# A helical minibinder against a Hymenobacter chemoreceptor zinc-binding domain

The starting design is a 64-residue, three-helix minibinder that lies along a helical face of its target, a chemoreceptor zinc-binding domain-containing protein from Hymenobacter. Structures and binding outcomes alike are computed here, not measured.

Target: MPGLSPQSGVIFAATVELQAGPGGPFYCHFCTSGRILLRMTDDLKQEFDAARIKHLHFKSKLRSFLYGSNTDEAPIRDPTLCSFGQWITGYALARYGHLPESRELDAVHIKIHQEANRLMDMAQQGQQDAAIAGLTEINRLADQIMQLLRTIEAAARSGT

Starting binder: NFEAMVERLARRHLRRFLPDVDDEEDIDEMVRFLYRQVRRRMGEEASEEEISEALQRLLERFLQ

The two are predicted to dock like this:
Amino acid sequence: MPGLSPQSGVIFAATVELQAGPGGPFYCHFCTSGRILLRMTDDLKQEFDAARIKHLHFKSKLRSFLYGSNTDEAPIRDPTLCSFGQWITGYALARYGHLPESRELDAVHIKIHQEANRLMDMAQQGQQDAAIAGLTEINRLADQIMQLLRTIEAAARSGT
Amino acid sequence: NFEAMVERLARRHLRRFLPDVDDEEDIDEMVRFLYRQVRRRMGEEASEEEISEALQRLLERFLQ
Repeated sequence: MPGLSPQSGVIFAATVELQAGPGGPFYCHFCTSGRILLRMTDDLKQEFDAARIKHLHFKSKLRSFLYGSNTDEAPIRDPTLCSFGQWITGYALARYGHLPESRELDAVHIKIHQEANRLMDMAQQGQQDAAIAGLTEINRLADQIMQLLRTIEAAARSGT
Repeated sequence: NFEAMVERLARRHLRRFLPDVDDEEDIDEMVRFLYRQVRRRMGEEASEEEISEALQRLLERFLQ
């Protein structure tokens, strides 16, 4: 990938969007650069994959807490302190809030935090085994979140 | 080969950052994402140490 990897990580990694802007270093042979179009498609995939990593991190932190690890509770308990939750507000709702699946994603995300709080309270009250068994509902909600992310990404790719 | 090596390293680093994820399809998706990030930044001449350092920094960046 010329100019995107070996020269300067800051310039090429940080400026992918700037390189696609008006008057950028890219030139379209037919009025629109084919390189720019291909990168725009890859950028969408990257955004949704980063969201999946953020959500997996939430699941990992909740599980670690329930198994007794000293884990920061705030981002598990409060959806506004969750990096995935911040992505939902700042990207999914901001850009694709017209899709009902984006609004459903927000609702299911709130619900998974409510369930996490219930399990964390149970564990802190000495009901650790019951709290761990409650991960079944967490996994069901997480599957819904992953399906919604796939649906939103597909709609975004198609321009819907 | 290079892809297999990068994916092996990516899976190892990912498991350290996310030790309690139990869905292999989720892990596989993350490994493919990390491979794409490495390919954007590094050529096939990169050493395992260089790739491991890059994977560590990528995961720190995305999970902060």

Binder helix 2 lays M30 and F33 against target I53 and its neighbours, while binder D26, E29 and R36 form salt bridges with target K59, R52 and D49, respectively. The preceding loop covers the target from L56 to S64, and the end of helix 3 reaches target A50, I53 and H57.

Mutations are always in the binder. Each design is made from, and compared with, the best one so far, called the parent.

## Helix 1 and the loop

E7K reverses the charge of a helix 1 residue with no lasting target contact. With E7K introduced, predicted affinity falls. The variant cannot be placed reliably on the target, and the contacts do not explain the loss.

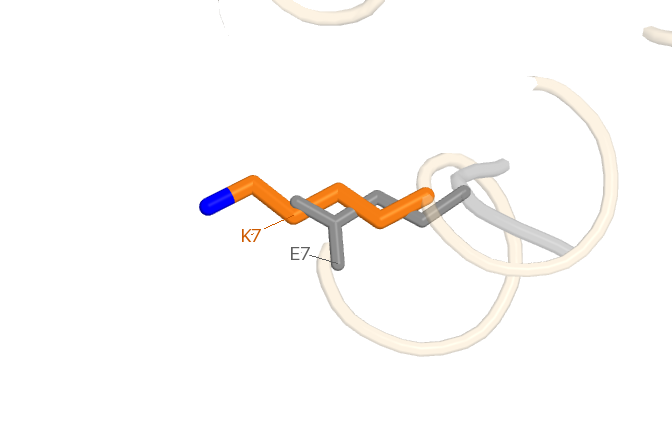
E7K has no target residue near enough to draw; close-ups show the old side chain in gray, the new in orange and target residues in blue. Here and below, any dashes link polar atoms that lie close in one sampled model; only those that persist from model to model count as bonds in the text.

P19L replaces a loop proline that only grazes target S60. In the prediction, binding is impaired, and the pose is uncertain. Proline restricts the backbone, so it may help shape the loop for its neighbours.

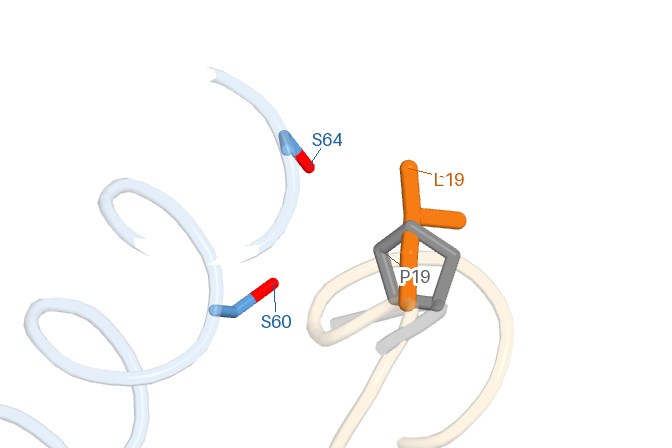
P19L beside target S60 and S64.

L18G removes the side chain that rests against target L56 and H57. Upon this mutation, the complex is predicted to form far less readily. No dependable pose emerges, but glycine plausibly costs both hydrophobic contact and loop stiffness.

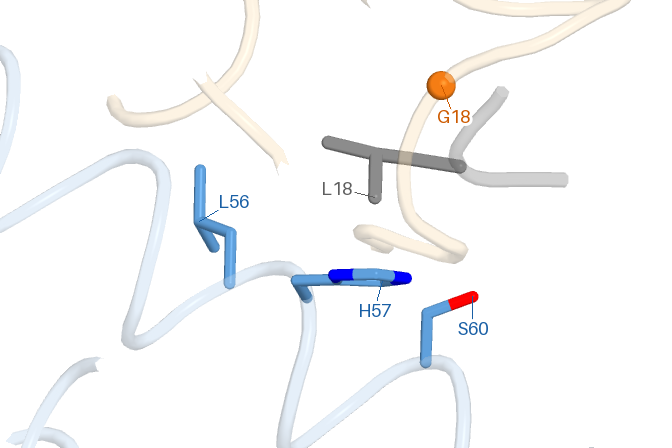
L18G, overlaid on the parent's pose, with target L56, H57 and S60.

L18Y puts an aromatic ring at that same position, while D22E lengthens a loop acid that brushes target R63. According to the prediction, this design binds worse than the parent. Its placement is unresolved; tyrosine may fit less well than leucine, though D22E could also contribute.

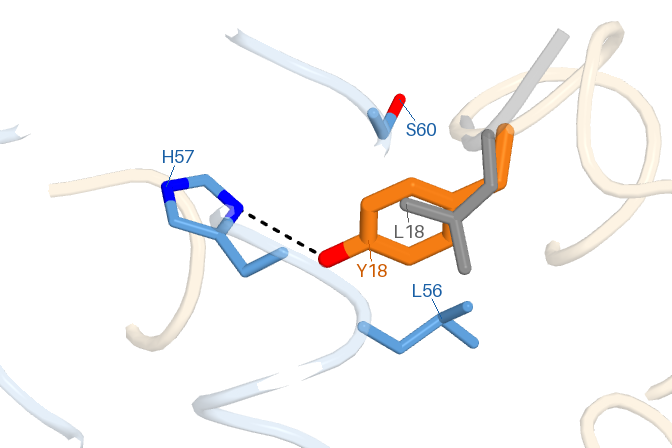
L18Y with target L56, H57 and S60.

## From the loop to helices 2 and 3

V21Y enlarges a loop valine lying against target L56 and S60, and R40Q replaces a helix 2 arginine that hydrogen-bonds to target Q46. For this design, the modelled interface binds worse and has no clear pose. Crowding at the loop or loss of the arginine's reach could be responsible.

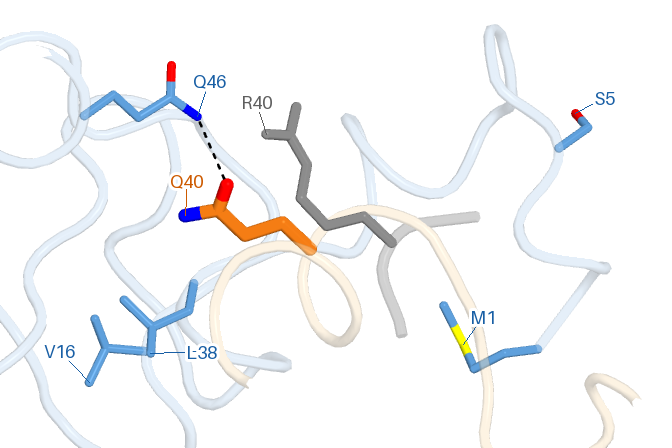
R40Q with target residues including L38 and Q46.

L63R changes a helix 3 leucine that sits against target I53 and H57. The computed verdict is that it destabilizes binding. The new geometry is uncertain, but a charged group probably suits the nonpolar surface of target I53 poorly.

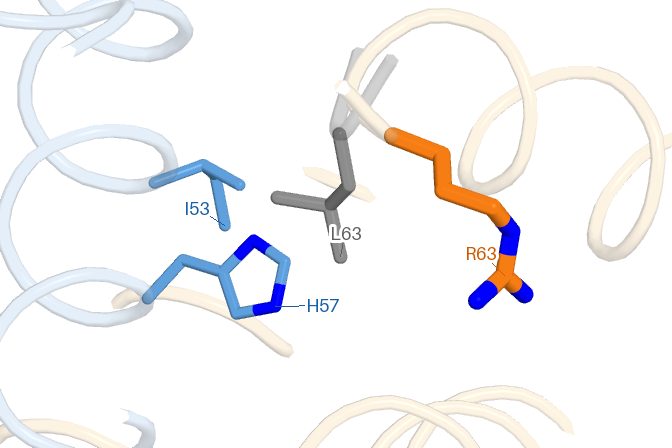
L63R beside target I53 and H57.

F33W enlarges the helix 2 ring that covers target D49 and I53. With tryptophan introduced, expected affinity drops. There is no trustworthy pose to inspect, though the larger ring may be hard to accommodate between the helices.

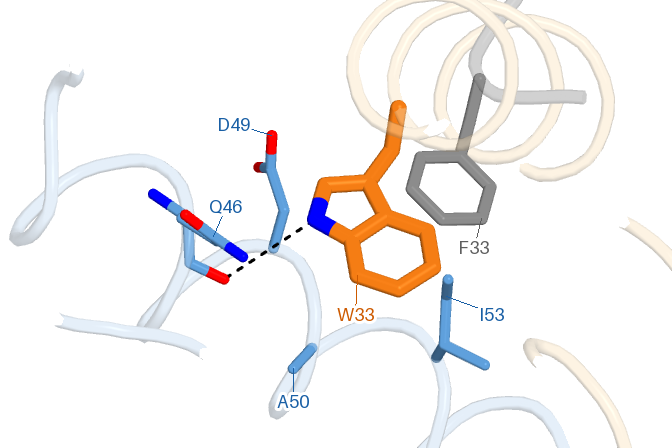
F33W among target Q46, D49, A50 and I53.

R36W removes an arginine that pairs with target D49 but also leans on the like-charged target K45; F62Q replaces a helix 3 ring resting on target A50. Predicted binding is impaired, with no reliable placement. Losing either the salt bridge or the nonpolar contact could account for this.

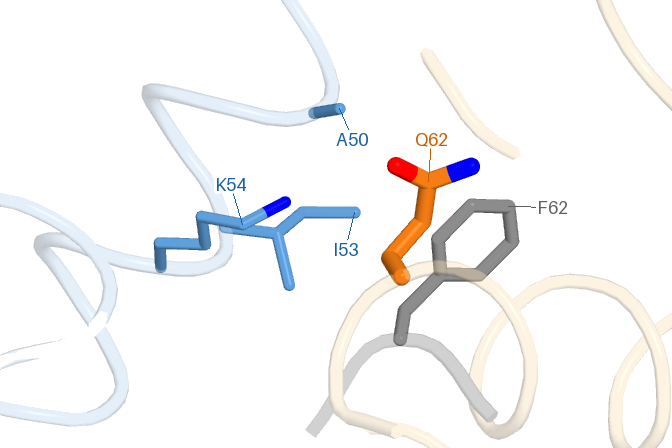
F62Q with target A50, I53 and K54.

L63I keeps a hydrophobic residue at the contact with target I53 and H57 but moves its branch nearer the backbone. The complex is expected to form less readily, and the pose is again unresolved. Since arginine also fares worse here, leucine's particular shape may matter in this parent.

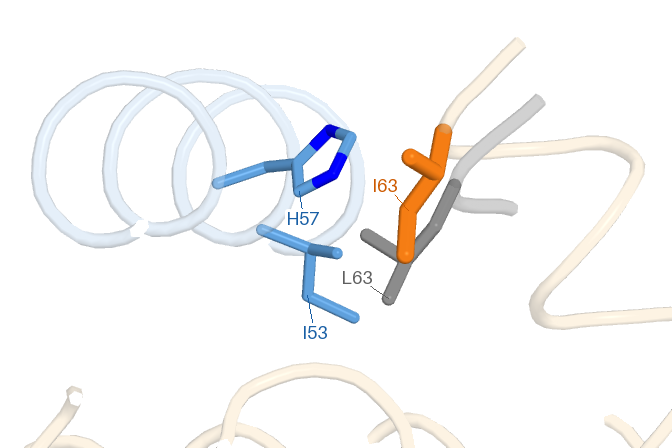
L63I beside target I53 and H57.

F33T shrinks the ring over target D49 and I53 to a small polar side chain, and R36W again removes the arginine beside target K45 and D49. According to the prediction, this design binds better than the parent. Binder T33 stays against target D49, W36 makes no persistent contact, and binder F62 now reaches target I53. Less bulk may make room for F62, and removing the arginine may relieve repulsion, but neither effect is isolated. Both mutations are carried forward.

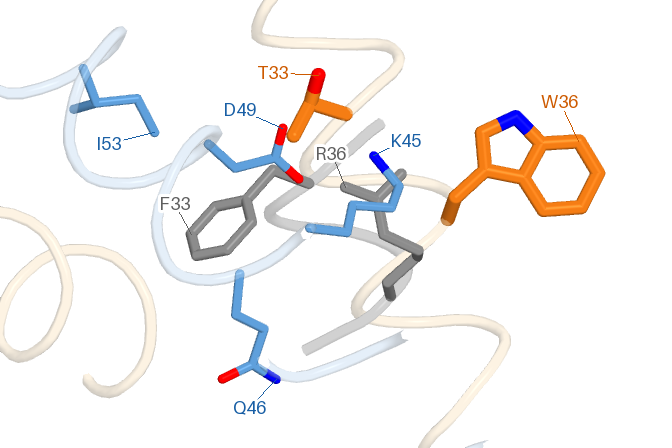
F33T and R36W with target K45, Q46, D49 and I53.

## The loop and the far end of helix 2

L18Y and D20N alter the new parent's loop. Here L18 touches target L56, H57 and S60, while D20 rests against target R63 and S64, hydrogen-bonds to the latter and makes backbone hydrogen bonds with target S60 and R63. For this design, the interface is predicted to bind worse. Y18 keeps the leucine's partners, but N20 loses the bond to target S60. The binder shifts, taking D26 off target L56 and pairing E29 with target R150, which apparently does not compensate.

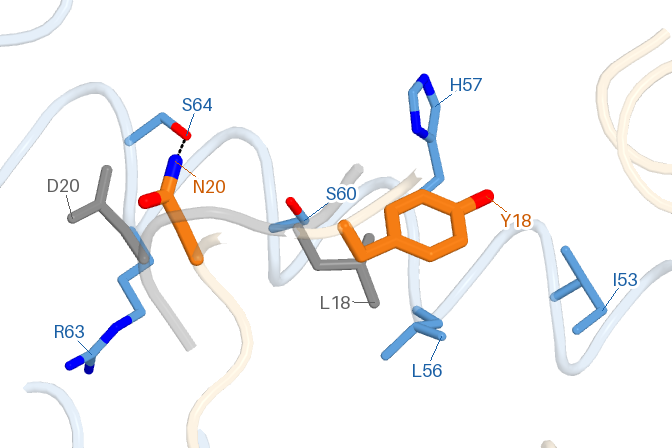
D20N and L18Y with target residues including L56, H57, S60, R63 and S64.

R40Y and R61Y replace two arginines, the first now against target D42 and the second, on helix 3, skimming target Q46 and K54. The pair is computed to destabilize binding. In a shifted pose, Y40 meets target K45 and makes a backbone hydrogen bond with target R39, while Y61 touches target F26. Binder D20 loses its bond to target S60, so the new contacts may come at the loop's expense.

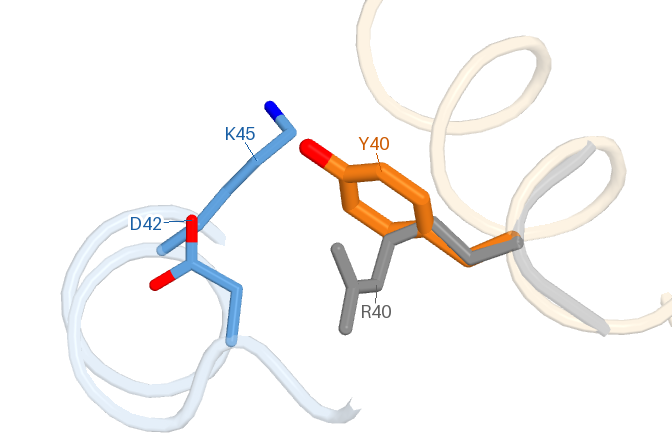
R40Y with target D42 and K45, the parent overlaid on the new pose.

R40M alone swaps the arginine against target D42 for a long, uncharged side chain. With it introduced, predicted affinity holds about steady, and the parent is kept. M40 scarcely reaches target D42, suggesting that the arginine's charge and contact contribute little here.

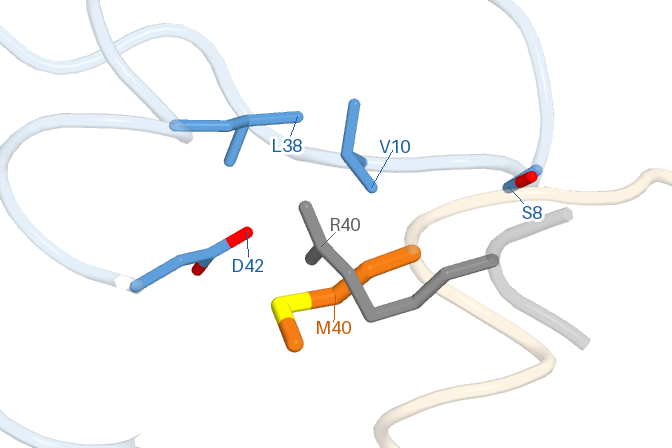
R40M with target S8, V10, L38 and D42.

L18A trims the leucine on target L56, H57 and S60, and R40N shortens the arginine at target D42. Modelled binding is impaired. A18 has no stable contact, and N40 only grazes the target. As the binder moves, helix 2 gains contacts with target I53 and L56, but D20 loses its backbone bonds. The earlier glycine result points toward L18A, although asparagine, a poor helix former, may share the blame.

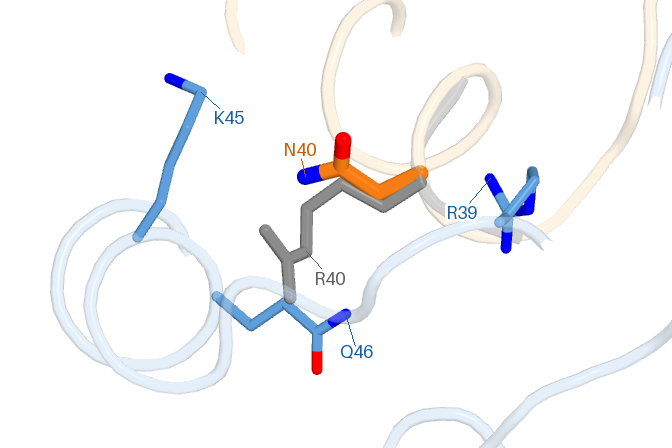
R40N with target R39, K45 and Q46, the parent overlaid on the new pose.

D20E lengthens the aspartate bonded to target S60, R63 and S64, while R40V replaces the arginine at target D42. Upon these mutations, the complex is predicted to form less readily. E20 bonds with target H57 and S64, V40 touches target K45, and the shifted binder lifts L18 and V21 off target L56. The longer acid may displace the loop, though valine's part is unknown.

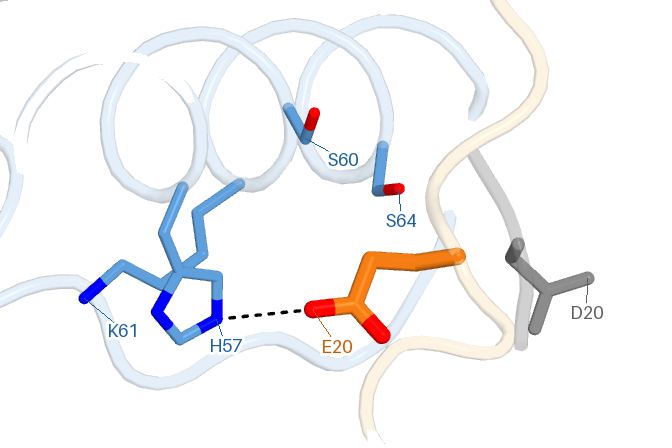
D20E with target H57, S60, K61 and S64, the parent overlaid on the new pose.

## Along helix 2 and its flanks

D26I replaces a helix 2 aspartate that touches target L56 and forms a salt bridge with target K59; R61K changes the arginine skimming target Q46 and K54. According to the prediction, this design binds far better than the parent. I26 lies against target L56, K59 and S60, and K61 meets target Q46.

The pose also shifts. Binder D23 gains a salt bridge with target R63, D20 trades its backbone bonds for a hydrogen bond to target H57, and L18 leaves target L56. Covering a leucine and a lysine's hydrocarbon stem with isoleucine may be worth more than a surface salt bridge, but neither mutation is tested alone. Both pass into the new parent.

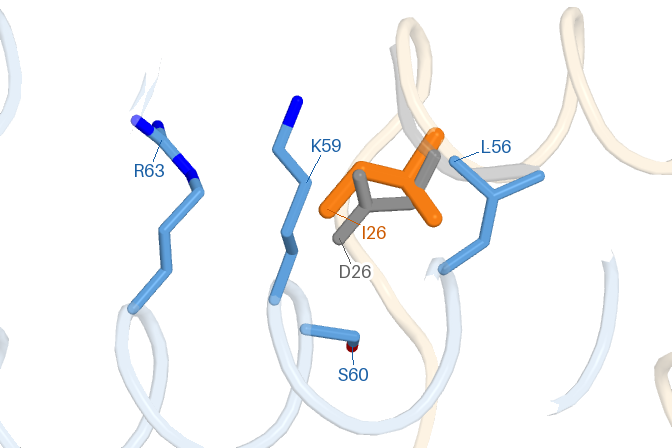
D26I with target L56, K59, S60 and R63, the previous parent overlaid on the new pose.

D23N neutralizes the loop aspartate now paired with target R63. For this design, the interface is predicted to bind better. N23 still lies against target R63 without the salt bridge, and binder Q37 gains a hydrogen bond to the backbone of target K45. An amide may cost less to withdraw from water than an acid, though the contacts leave the cause open. D23N is carried forward.

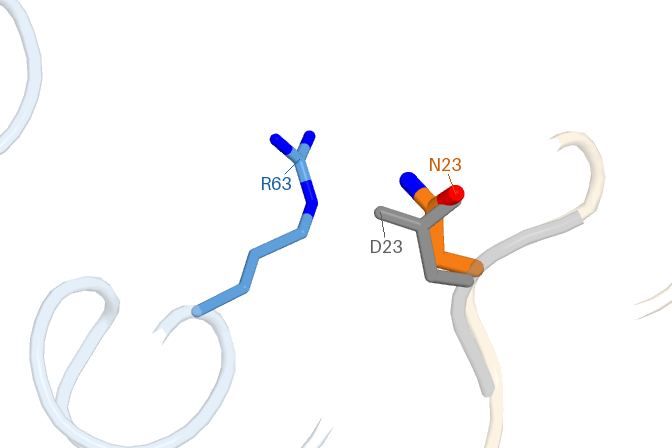
D23N beside target R63.

T33I makes the threonine against target D49 and I53 larger and nonpolar. The computed verdict is roughly neutral for binding, so threonine stays. I33 keeps both partners and adds target R52, while binder Q37 stops resting on target D49; gain and loss may cancel.

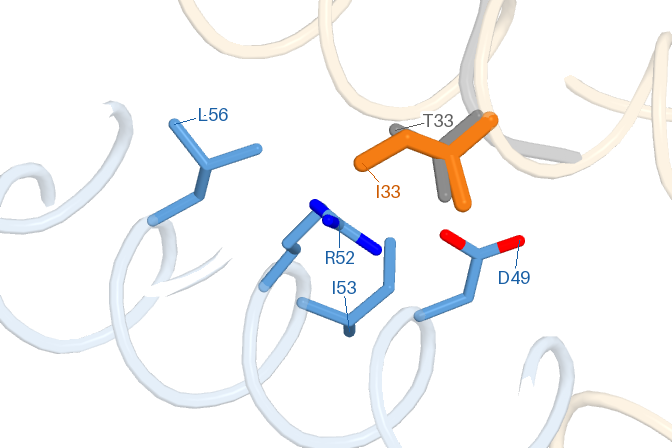
T33I with target D49, R52, I53 and L56.

L18A and D20E change two loop residues that now both touch target H57, the aspartate also through a hydrogen bond. With both introduced, predicted affinity falls, and the parent is retained. A18 hardly reaches target H57, while E20 keeps the hydrogen bond and adds a backbone bond with target S64. Binder L63 gains contact with target I53 and H57, but Q37 loses its bond to target K45. Looser loop packing around the histidine is a plausible cause.

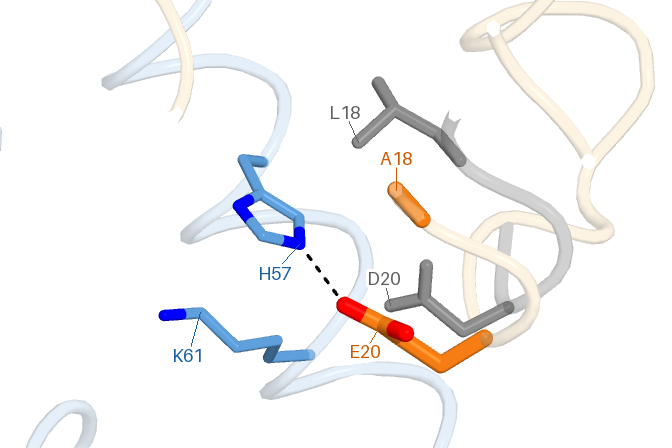
D20E and L18A with target H57 and K61.

## The whole interface

The best design overall carries D23N, D26I, F33T, R36W and R61K. It is predicted to bind far better than the start, and its interface is modelled with confidence.

Final binder: NFEAMVERLARRHLRRFLPDVDNEEIIDEMVRTLYWQVRRRMGEEASEEEISEALQRLLEKFLQ

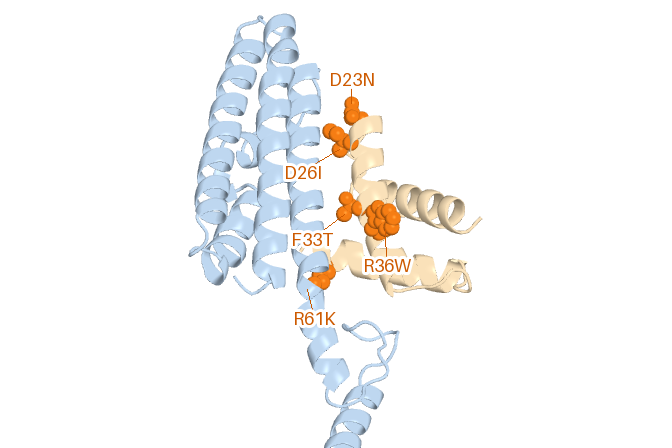
The final complex, with the target pale blue, the binder pale orange and side chains that differ from the start as orange spheres.

The predictions favor a nonpolar centre, with binder I26 and M30 covering the target from I53 to S60 and binder F62 on target A50 and I53. At binder position 33, threonine and isoleucine serve about equally, whereas tryptophan is disfavored. Polar residues line the edge: binder Q37, R40, R41 and K61 meet the target between D42 and D49, though position 40 tolerates methionine in an earlier parent.

In the loop, the predictions favor L18 and D20 at target H57, V21 at target S60 and neutral N23 at target R63. They argue against stripping binder L18 of its side chain and, in the starting design, against P19L, L63R and L63I. Alanine or tyrosine at binder position 18, asparagine or glutamate at 20 and tyrosine at 21 also look best avoided, though that evidence comes only from paired mutations.